# Recognition of a YtkA-like protein by an antibody Fv

The target is a YtkA-like protein from Alphaproteobacteria: MRVLAFLAGLSAAPALACAPDPDALALTPEATASLVAYATLAPGRLSQPFEMQLVFCGEDAPAIQRVEVSAIMPAHQHGMNYEPVVTALDDGRFSVSGMVFHMPGSWQVQVAAFGDGEPVFYTLEVEAR

The starting heavy and light chains, each numbered sequentially: VH: QVQLVQSGGGVVQPGRSLKLSCLASGYNIEFSFMNWVKQRPGRGLEWIGRIDPKDGNTHYNQDFKDRFTISRDKSKNTLYLQMNSLRPEDTAVYYCARIFLFFFADWGQGTLVTVSS VL: DIQMTQSPSTLSASVGDRVTITCKASENINNKLSWYQQKPGKAPKLLIYGASKLYTGVPSRFSGSGSGTDFTLTISSLQPDDFATYYCGQFYDEPFTFGQGTKVEVK

The two are predicted to dock like this:
Amino acid sequence: MRVLAFLAGLSAAPALACAPDPDALALTPEATASLVAYATLAPGRLSQPFEMQLVFCGEDAPAIQRVEVSAIMPAHQHGMNYEPVVTALDDGRFSVSGMVFHMPGSWQVQVAAFGDGEPVFYTLEVEAR
Amino acid sequence: QVQLVQSGGGVVQPGRSLKLSCLASGYNIEFSFMNWVKQRPGRGLEWIGRIDPKDGNTHYNQDFKDRFTISRDKSKNTLYLQMNSLRPEDTAVYYCARIFLFFFADWGQGTLVTVSS
Amino acid sequence: DIQMTQSPSTLSASVGDRVTITCKASENINNKLSWYQQKPGKAPKLLIYGASKLYTGVPSRFSGSGSGTDFTLTISSLQPDDFATYYCGQFYDEPFTFGQGTKVEVK
């Protein structure tokens, strides 16, 4: 009876997989983190506000209490002129409004997730044209 | 957790050179803006410069650009400050620090450099 | 360069006092202002970022306010652990610059 007792184990799939937008970009964590982060964004014309969607995937996604977002141009020593607004949607999902890239070139989007422990930091490189 | 452990300080004569080290643990410095900050008593904190994530481009406060060089060794997860042609006014505690979201969140313990004859 | 002017330079206070420290920037820095606490022989410790946002693990008796050029750090009820030197720093434009510090000492 060895085979019958544990066949249920073969059907168990992880419930942790989330389904980010097919066009989503993976954010780079600064350290090894159990939370994988994805961003969907389409910066249109320069100086026009755009939205970014953030999805955090992993066991600790429901524990996220706050997300901070900024962006900087490393070459120009300046960030965005205005602070974007982050709105929590559901466990692990956030909407970021008021993103503005006012200059062409390379931007680094910076994301911090604050939960019960140390914050987790992520970056994403975006070209603005 | 995240730690920045500094080394390489000491007492040196004017005109000499010194290389400070900052070992990071708990994160990968390749993906962070790493900085050096100087603190003299009575003069407060002075930003020296930074090294950018990935491409490793450096940016300096003009007061330090001609004598100080920031570098890193990604395989050792270590940040460096090369200080040349040292002067008595370079006597200070030197901190390495990580900046994220326009604030210094993590600081090394500081390294004392004393430049005297 | 953006100059940061802190006042007062030294402040004598007792446990339980409300303490207010001000920081003035020589030009508009939006909300790109942080507050740090430093004790002798120790590295600075981040208290407040974005002018008013409390960093993880910082007691709620600390608060920050202001935008543009005028900023304030407030300790609502001073505790024994709060005797230290406090710095503001701007991160709007390089070179990043700091106030000269405010030493909060026992009355």

However plausible, the structures and binding effects described here are computed predictions, not measurements.

## The heavy-chain loops and the target surface from Glu30 to Pro74

The first variant combines heavy Phe33→Met with light Tyr49→Ile. The phenylalanine rests on target Ile72, Pro74 and Gln108, while the framework tyrosine hydrogen-bonds to target Arg66 and Glu68. The variant is predicted to preserve affinity, and the starting design remains the incumbent, the best so far. Both replacements only graze the target. New contacts may compensate: heavy Ala105 meets target Phe121, and the light Leu54 backbone bonds to target Arg66.

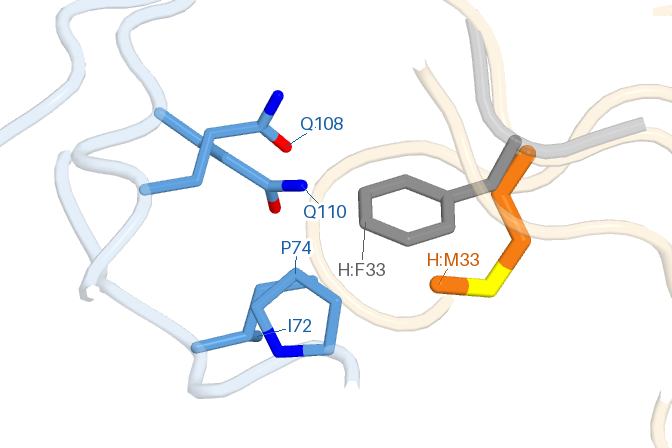
Heavy Phe33→Met, with the old side chain gray, the new one orange, and target Ile72, Pro74, Gln108 and Gln110 blue. Dashes in these pictures mark polar contacts in a single prediction; the discussion ignores those that don't recur across predictions.

Heavy Gly26→Tyr alters a residue skimming target Ala31, while heavy Phe100→Ser removes a CDR-H3 ring lying across target Gln110, Val111, Phe121 and Thr123. This form is modelled to grip less tightly. The tyrosine adds little contact and the serine retains only target Phe121, so lost packing is the likely cost.

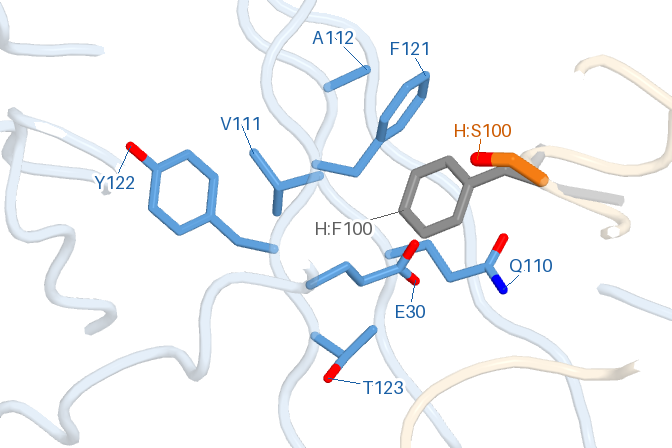
Heavy Phe100→Ser beside target Gln110, Val111, Phe121 and Thr123.

Heavy Phe31→Ile and light Tyr92→Ser replace rings that brush the target, the former at Glu30 and Thr123, the latter at Gln77 and His78. This binder is expected to bind about as avidly as the incumbent. The isoleucine settles against target Glu30 and the serine makes no lasting contact, suggesting that neither ring contributes much.

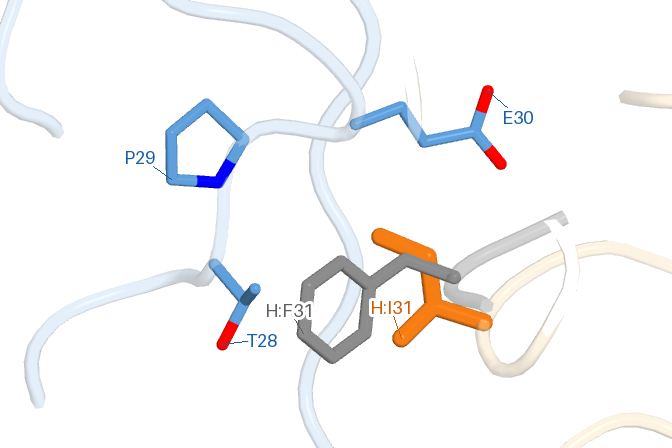
Heavy Phe31→Ile near target Thr28, Pro29 and Glu30.

Heavy Ser32→His replaces a hydrogen-bond partner of target Glu30, and heavy Phe100→Arg puts a charge where the ring meets target Val111 and Phe121. The computed result is far weaker binding. No reliable structure emerges, so crowding by histidine and burial of arginine's charge are only possible explanations.

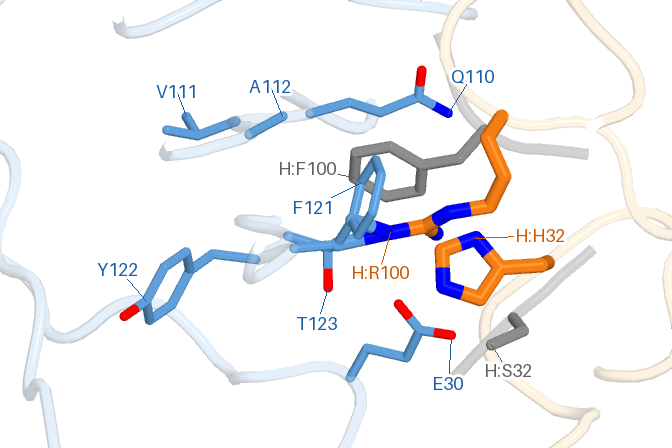
Heavy Phe100→Arg and Ser32→His with target Glu30, Gln110, Val111 and Phe121.

Heavy Phe100→Ser returns alongside light Glu94→Gln, at a position lying against target Gln77. This variant is predicted to lower affinity sharply. The glutamine keeps that contact, and heavy Arg50 gains a hydrogen bond to the same residue. However, the serine again holds only target Phe121, and neighbouring heavy Leu101 loses its contact with target Ser70 and its backbone bond to target Gln110. Removing the ring may unsettle the loop.

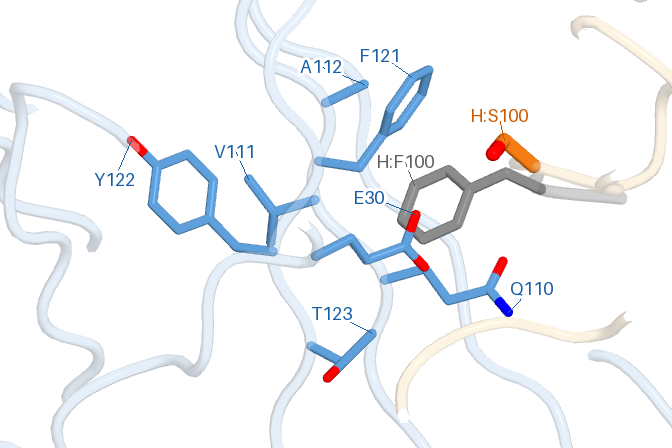
Heavy Phe100→Ser facing target Gln110, Val111, Phe121 and Thr123.

Heavy Asn28→Lys changes a residue bonded backbone to backbone with target Glu30, and heavy Phe102→Arg removes a ring from target Ser70 and Ile72. In the model, this form grips about as tightly as the incumbent. The backbone bond, which needs no particular side chain, survives. The arginine merely skirts target Ile72 and Gln77 through Gly79, so this ring appears replaceable.

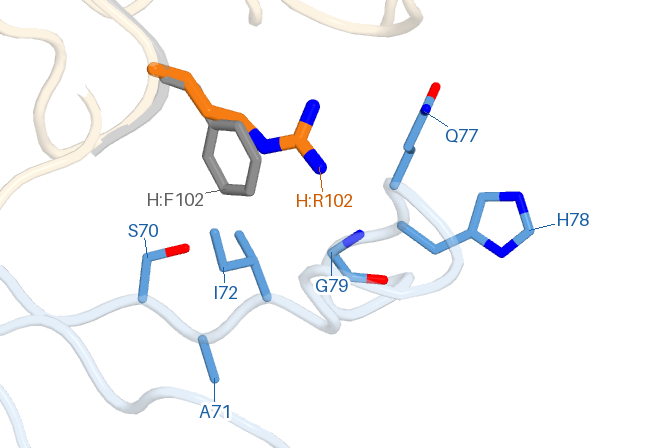
Heavy Phe102→Arg near target Ser70, Ile72, Gln77 and His78.

## The light-chain contacts and the strand around target Glu68

Light Tyr49→Trp, Tyr55→Met and Thr56→Ile come together. Light Tyr49 bonds to target Arg66 and Glu68, light Tyr55 leans on target Phe114, and the threonine makes glancing contacts nearby. The binder is expected to bind less avidly than the incumbent. Tryptophan reaches target Glu68 but makes neither hydrogen bond, and the other replacements make only faint contact. Losing the hydroxyl's bonds and the aromatic pairing together may explain the decline.

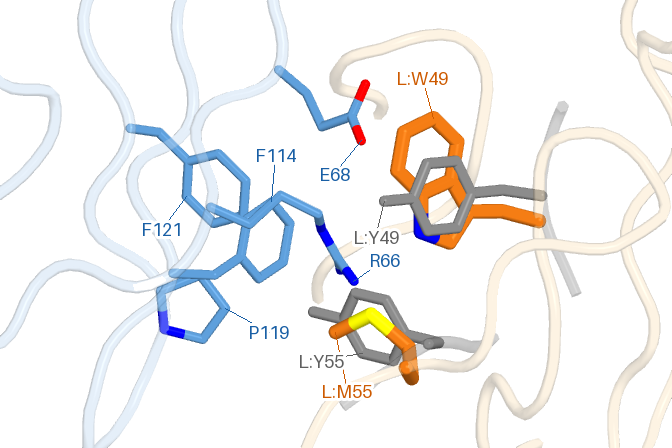
Light Tyr49→Trp and Tyr55→Met with target Arg66, Glu68, Phe114 and Pro119.

Heavy Asp52→Ser and light Asp93→Thr remove acids lying against target Pro74 and His78, respectively. Computed binding is essentially unaltered. Both contacts loosen, which suggests that neither carboxylate supplies much attraction.

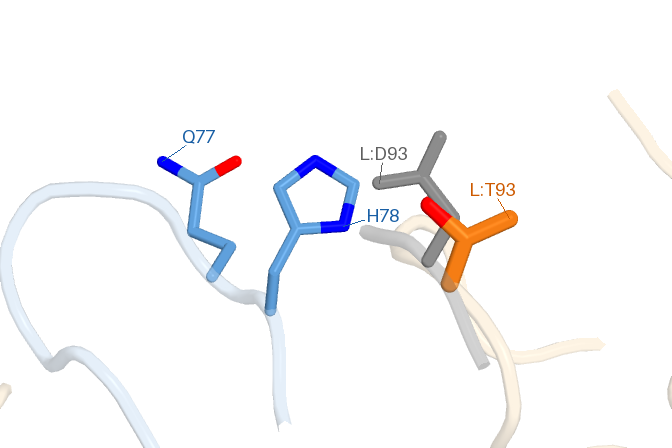
Light Asp93→Thr beside target Gln77 and His78.

Heavy Leu101→Phe enlarges a residue fitted against target Val69, Ser70 and Gln110, while light Glu94→Pro changes a neighbour of target Gln77. The variant is predicted to lower affinity. Proline keeps its contact, and the phenylalanine spreads onto target Glu68, Val111 and Ala112. Yet the backbone bond to target Gln110 disappears, and heavy Phe100 leaves target Thr123. The larger side chain probably gains surface at the expense of the loop's seating.

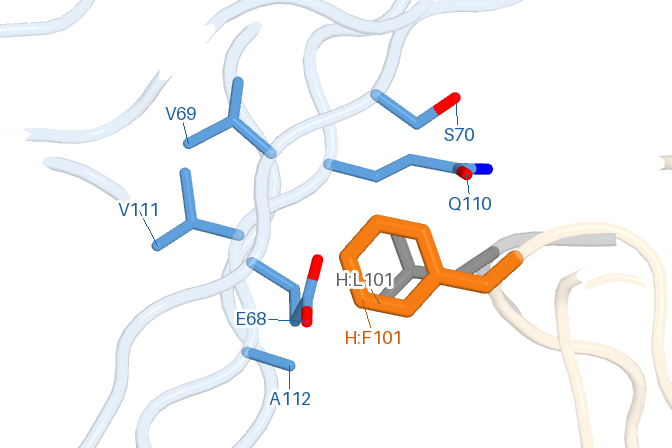
Heavy Leu101→Phe against target Glu68, Val69, Ser70 and Gln110.

## The patch around target Pro74 and Gln108

Heavy Phe31→Tyr and Asp52→Tyr accompany light Glu94→Pro. On the target, the phenylalanine brushes Glu30 and Thr123, the aspartate meets Pro74, and the glutamate meets Gln77. This form is modelled to grip more tightly and becomes the incumbent, carrying all three edits forward.

Heavy Tyr52 covers target Pro74 and Gln108 and hydrogen-bonds to target Gln108 and Glu125. Heavy Tyr31 reaches target Thr28 and makes a backbone hydrogen bond to target Gln108, while the proline stays against target Gln77. A ring tipped with a hydroxyl seems suited to this mix of nonpolar and polar surface, although no edit is tested alone.

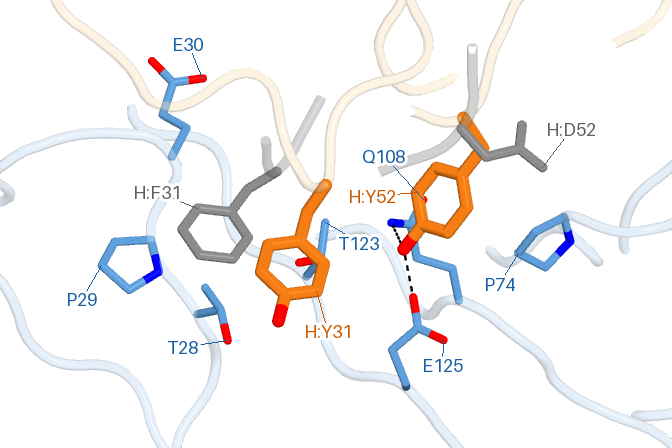
Heavy Phe31→Tyr and Asp52→Tyr with target Thr28, Pro74, Gln108 and Glu125.

Heavy Phe33→Tyr adds a hydroxyl beside target Ile72 and Pro74, and heavy Leu101→Tyr replaces the leucine now touching target Glu68, Ser70 and Gln110. This binder is expected to bind far less avidly than the incumbent. Heavy Tyr33 bonds to the backbone of target Pro74, but heavy Tyr101 keeps only target Ser70, forfeiting the backbone bond to Gln110. Heavy Phe100 again leaves target Thr123, reinforcing the inference that a ring fits poorly at heavy position 101.

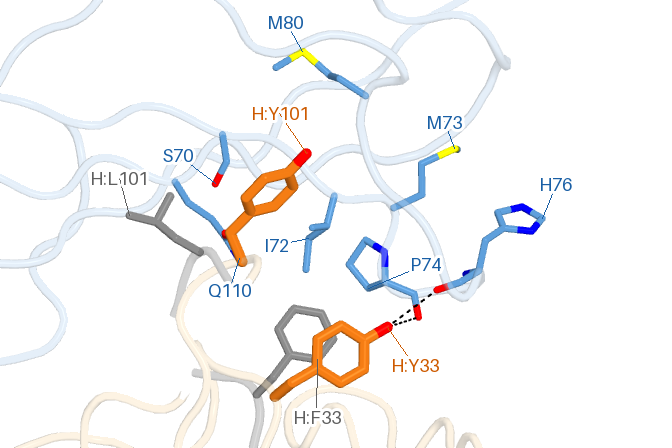
Heavy Leu101→Tyr and Phe33→Tyr with target Ser70, Ile72, Pro74 and Gln110.

Heavy Tyr52→Asn removes the ring bonded to target Gln108 and Glu125, and heavy Lys54→Asn removes a salt bridge to that same glutamate. The calculation gives much weaker binding. Heavy Asn52 scarcely reaches target Pro74, heavy Asn54 has no stable partner, and heavy Tyr31 loses its backbone bond. This polar network appears important, though the two edits' shares cannot be separated.

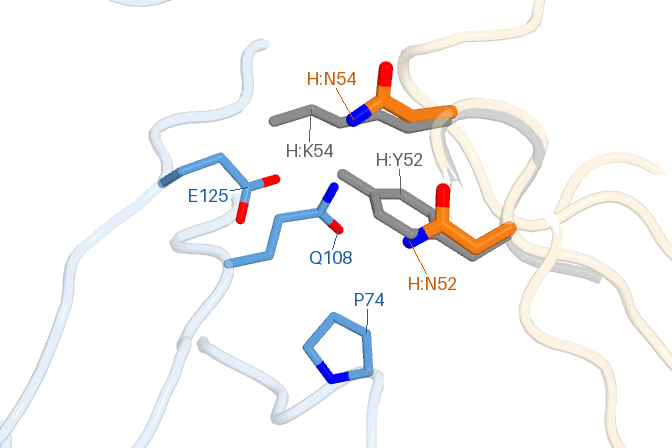
Heavy Tyr52→Asn and Lys54→Asn near target Pro74, Gln108 and Glu125.

## Around target Glu30, Phe121 and Glu83

Heavy Asn28→Ser shortens the backbone partner of target Glu30, and light Asp93→Ile replaces an acid that now lacks a steady contact. The variant is predicted to enhance affinity, and both edits enter the incumbent. The serine keeps the backbone bond, while the isoleucine finds no partner, so the edited residues' contacts do not explain the gain. It may be indirect: heavy Tyr31 meets target Glu125, heavy Leu101 regains target Val69, and heavy His59 bonds to the backbone of target Ala75.

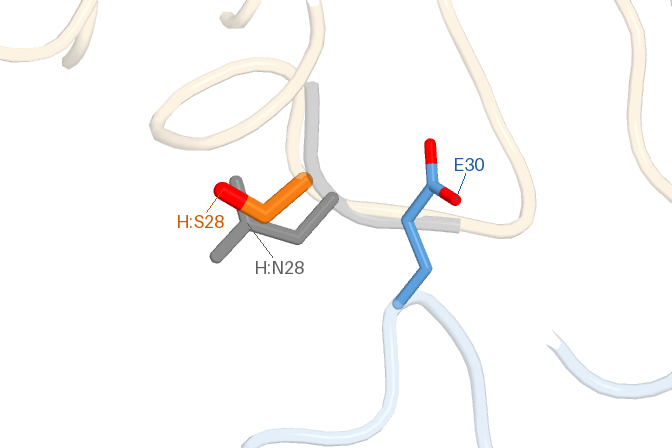
Heavy Asn28→Ser beside target Glu30.

Heavy Arg98→Leu, heavy Phe100→Ser and light Tyr55→Thr replace, respectively, the salt-bridge partner of target Glu30, the ring over target Val111 and Phe121, and the ring against target Phe114 and Pro119. This form is modelled to grip far less tightly. There is no dependable structure to inspect, but giving up charge pairing and aromatic packing together is a plausible cause.

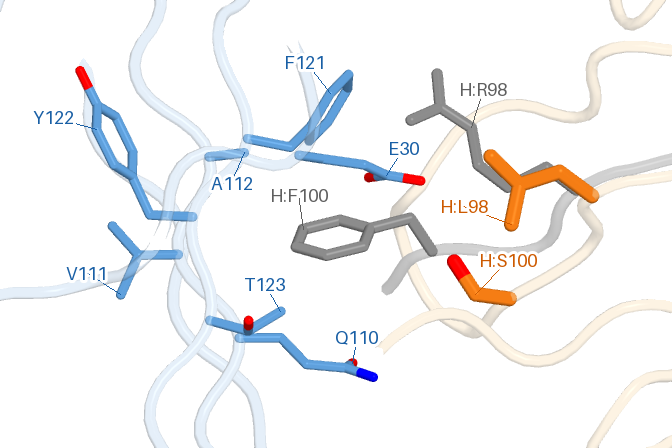
Heavy Phe100→Ser and Arg98→Leu with target Glu30, Val111, Phe121 and Thr123.

Heavy Asn57→Leu alters a residue grazing target Pro74 and Ala75, while heavy Phe100→Val shrinks the side chain spanning target Gln110, Val111, Phe121 and Thr123. The binder is expected to bind less avidly than the incumbent. Leucine settles on target Ala75, but valine, like serine, retains only target Phe121. Heavy Leu101 also loses its backbone bond and some packing. Hydrophobicity without the ring's reach seems insufficient.

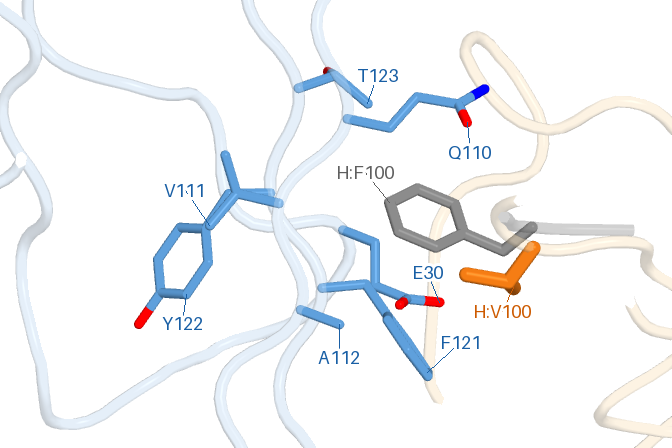
Heavy Phe100→Val facing target Gln110, Val111, Phe121 and Thr123.

Light Asn31→His changes a hydrogen-bond partner of target Glu83, and light Tyr92→Val removes a ring skimming target Gln77, Met80 and Asn81. Computed binding is about the same. Histidine keeps the bond and adds packing, perhaps offsetting small losses elsewhere, including the heavy His59 bond to target Ala75. The valine makes no lasting contact.

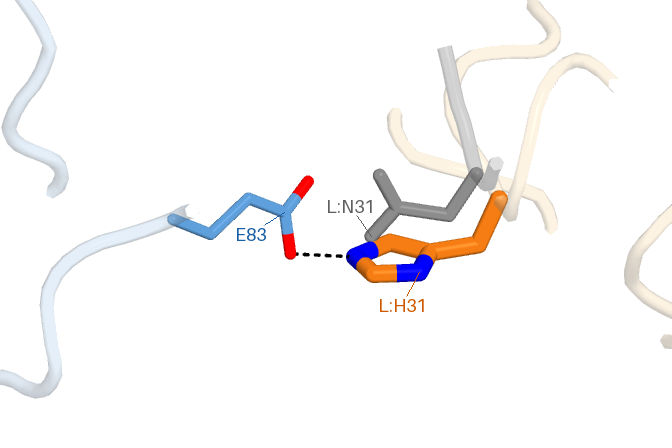
Light Asn31→His beside target Glu83.

Heavy Ala105→Pro changes a CDR-H3 residue resting on target Phe121, and light Phe91→Glu replaces one with no stable target contact. The variant is predicted to enhance affinity and becomes the incumbent. Proline keeps the contact, and glutamate finds no target partner. Heavy Phe100 gains target Ala112 and the light Leu54 backbone bonds to target Arg66, while other contacts lapse, including light Asn31's bond to target Glu83. Proline may stiffen the loop favourably, but its effect cannot be separated from the glutamate's.

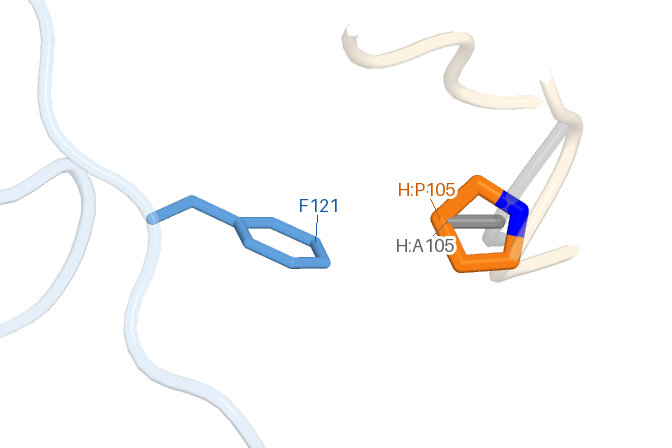
Heavy Ala105→Pro against target Phe121.

## The interface as a whole

The best design carries heavy Asn28→Ser, Phe31→Tyr, Asp52→Tyr and Ala105→Pro, with light Phe91→Glu, Asp93→Ile and Glu94→Pro. It is predicted to bind far more tightly than the starting design.

Its sequences are: VH: QVQLVQSGGGVVQPGRSLKLSCLASGYSIEYSFMNWVKQRPGRGLEWIGRIYPKDGNTHYNQDFKDRFTISRDKSKNTLYLQMNSLRPEDTAVYYCARIFLFFFPDWGQGTLVTVSS VL: DIQMTQSPSTLSASVGDRVTITCKASENINNKLSWYQQKPGKAPKLLIYGASKLYTGVPSRFSGSGSGTDFTLTISSLQPDDFATYYCGQEYIPPFTFGQGTKVEVK

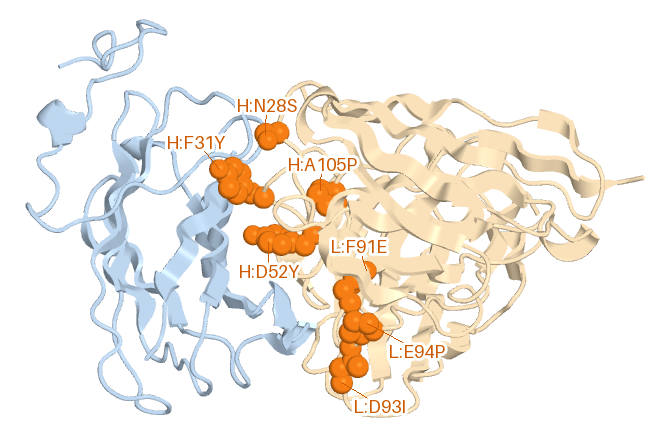
The final complex, with the target pale blue, the binder pale orange, and side chains that differ from the start as orange spheres.

The predictions favour a CDR-H3 seated on the target's strands, with phenylalanine at heavy 100 and leucine at heavy 101, whose backbone bonds to target Gln110. Every variant with a small or charged residue at the former, or an aromatic ring at the latter, fares worse, although each carries other edits too.

Around this centre, they favour tyrosines at heavy 31 and 52 near target Gln108, and keeping the lysine at heavy 54 near target Glu125. Target Glu30 appears well served by a small hydrogen-bond donor at heavy 32 and arginine at heavy 98, while proline at heavy 105 fits beside target Phe121. Tyrosines at light 49 and 55 suit target Arg66, Glu68 and Phe114, and replacing both is best avoided.

Heavy 28 and 102 and light 92 and 93 appear more permissive. Across these variants, added contact does not rescue predicted binding when the packing of heavy Phe100 and the backbone bond of heavy Leu101 are disturbed.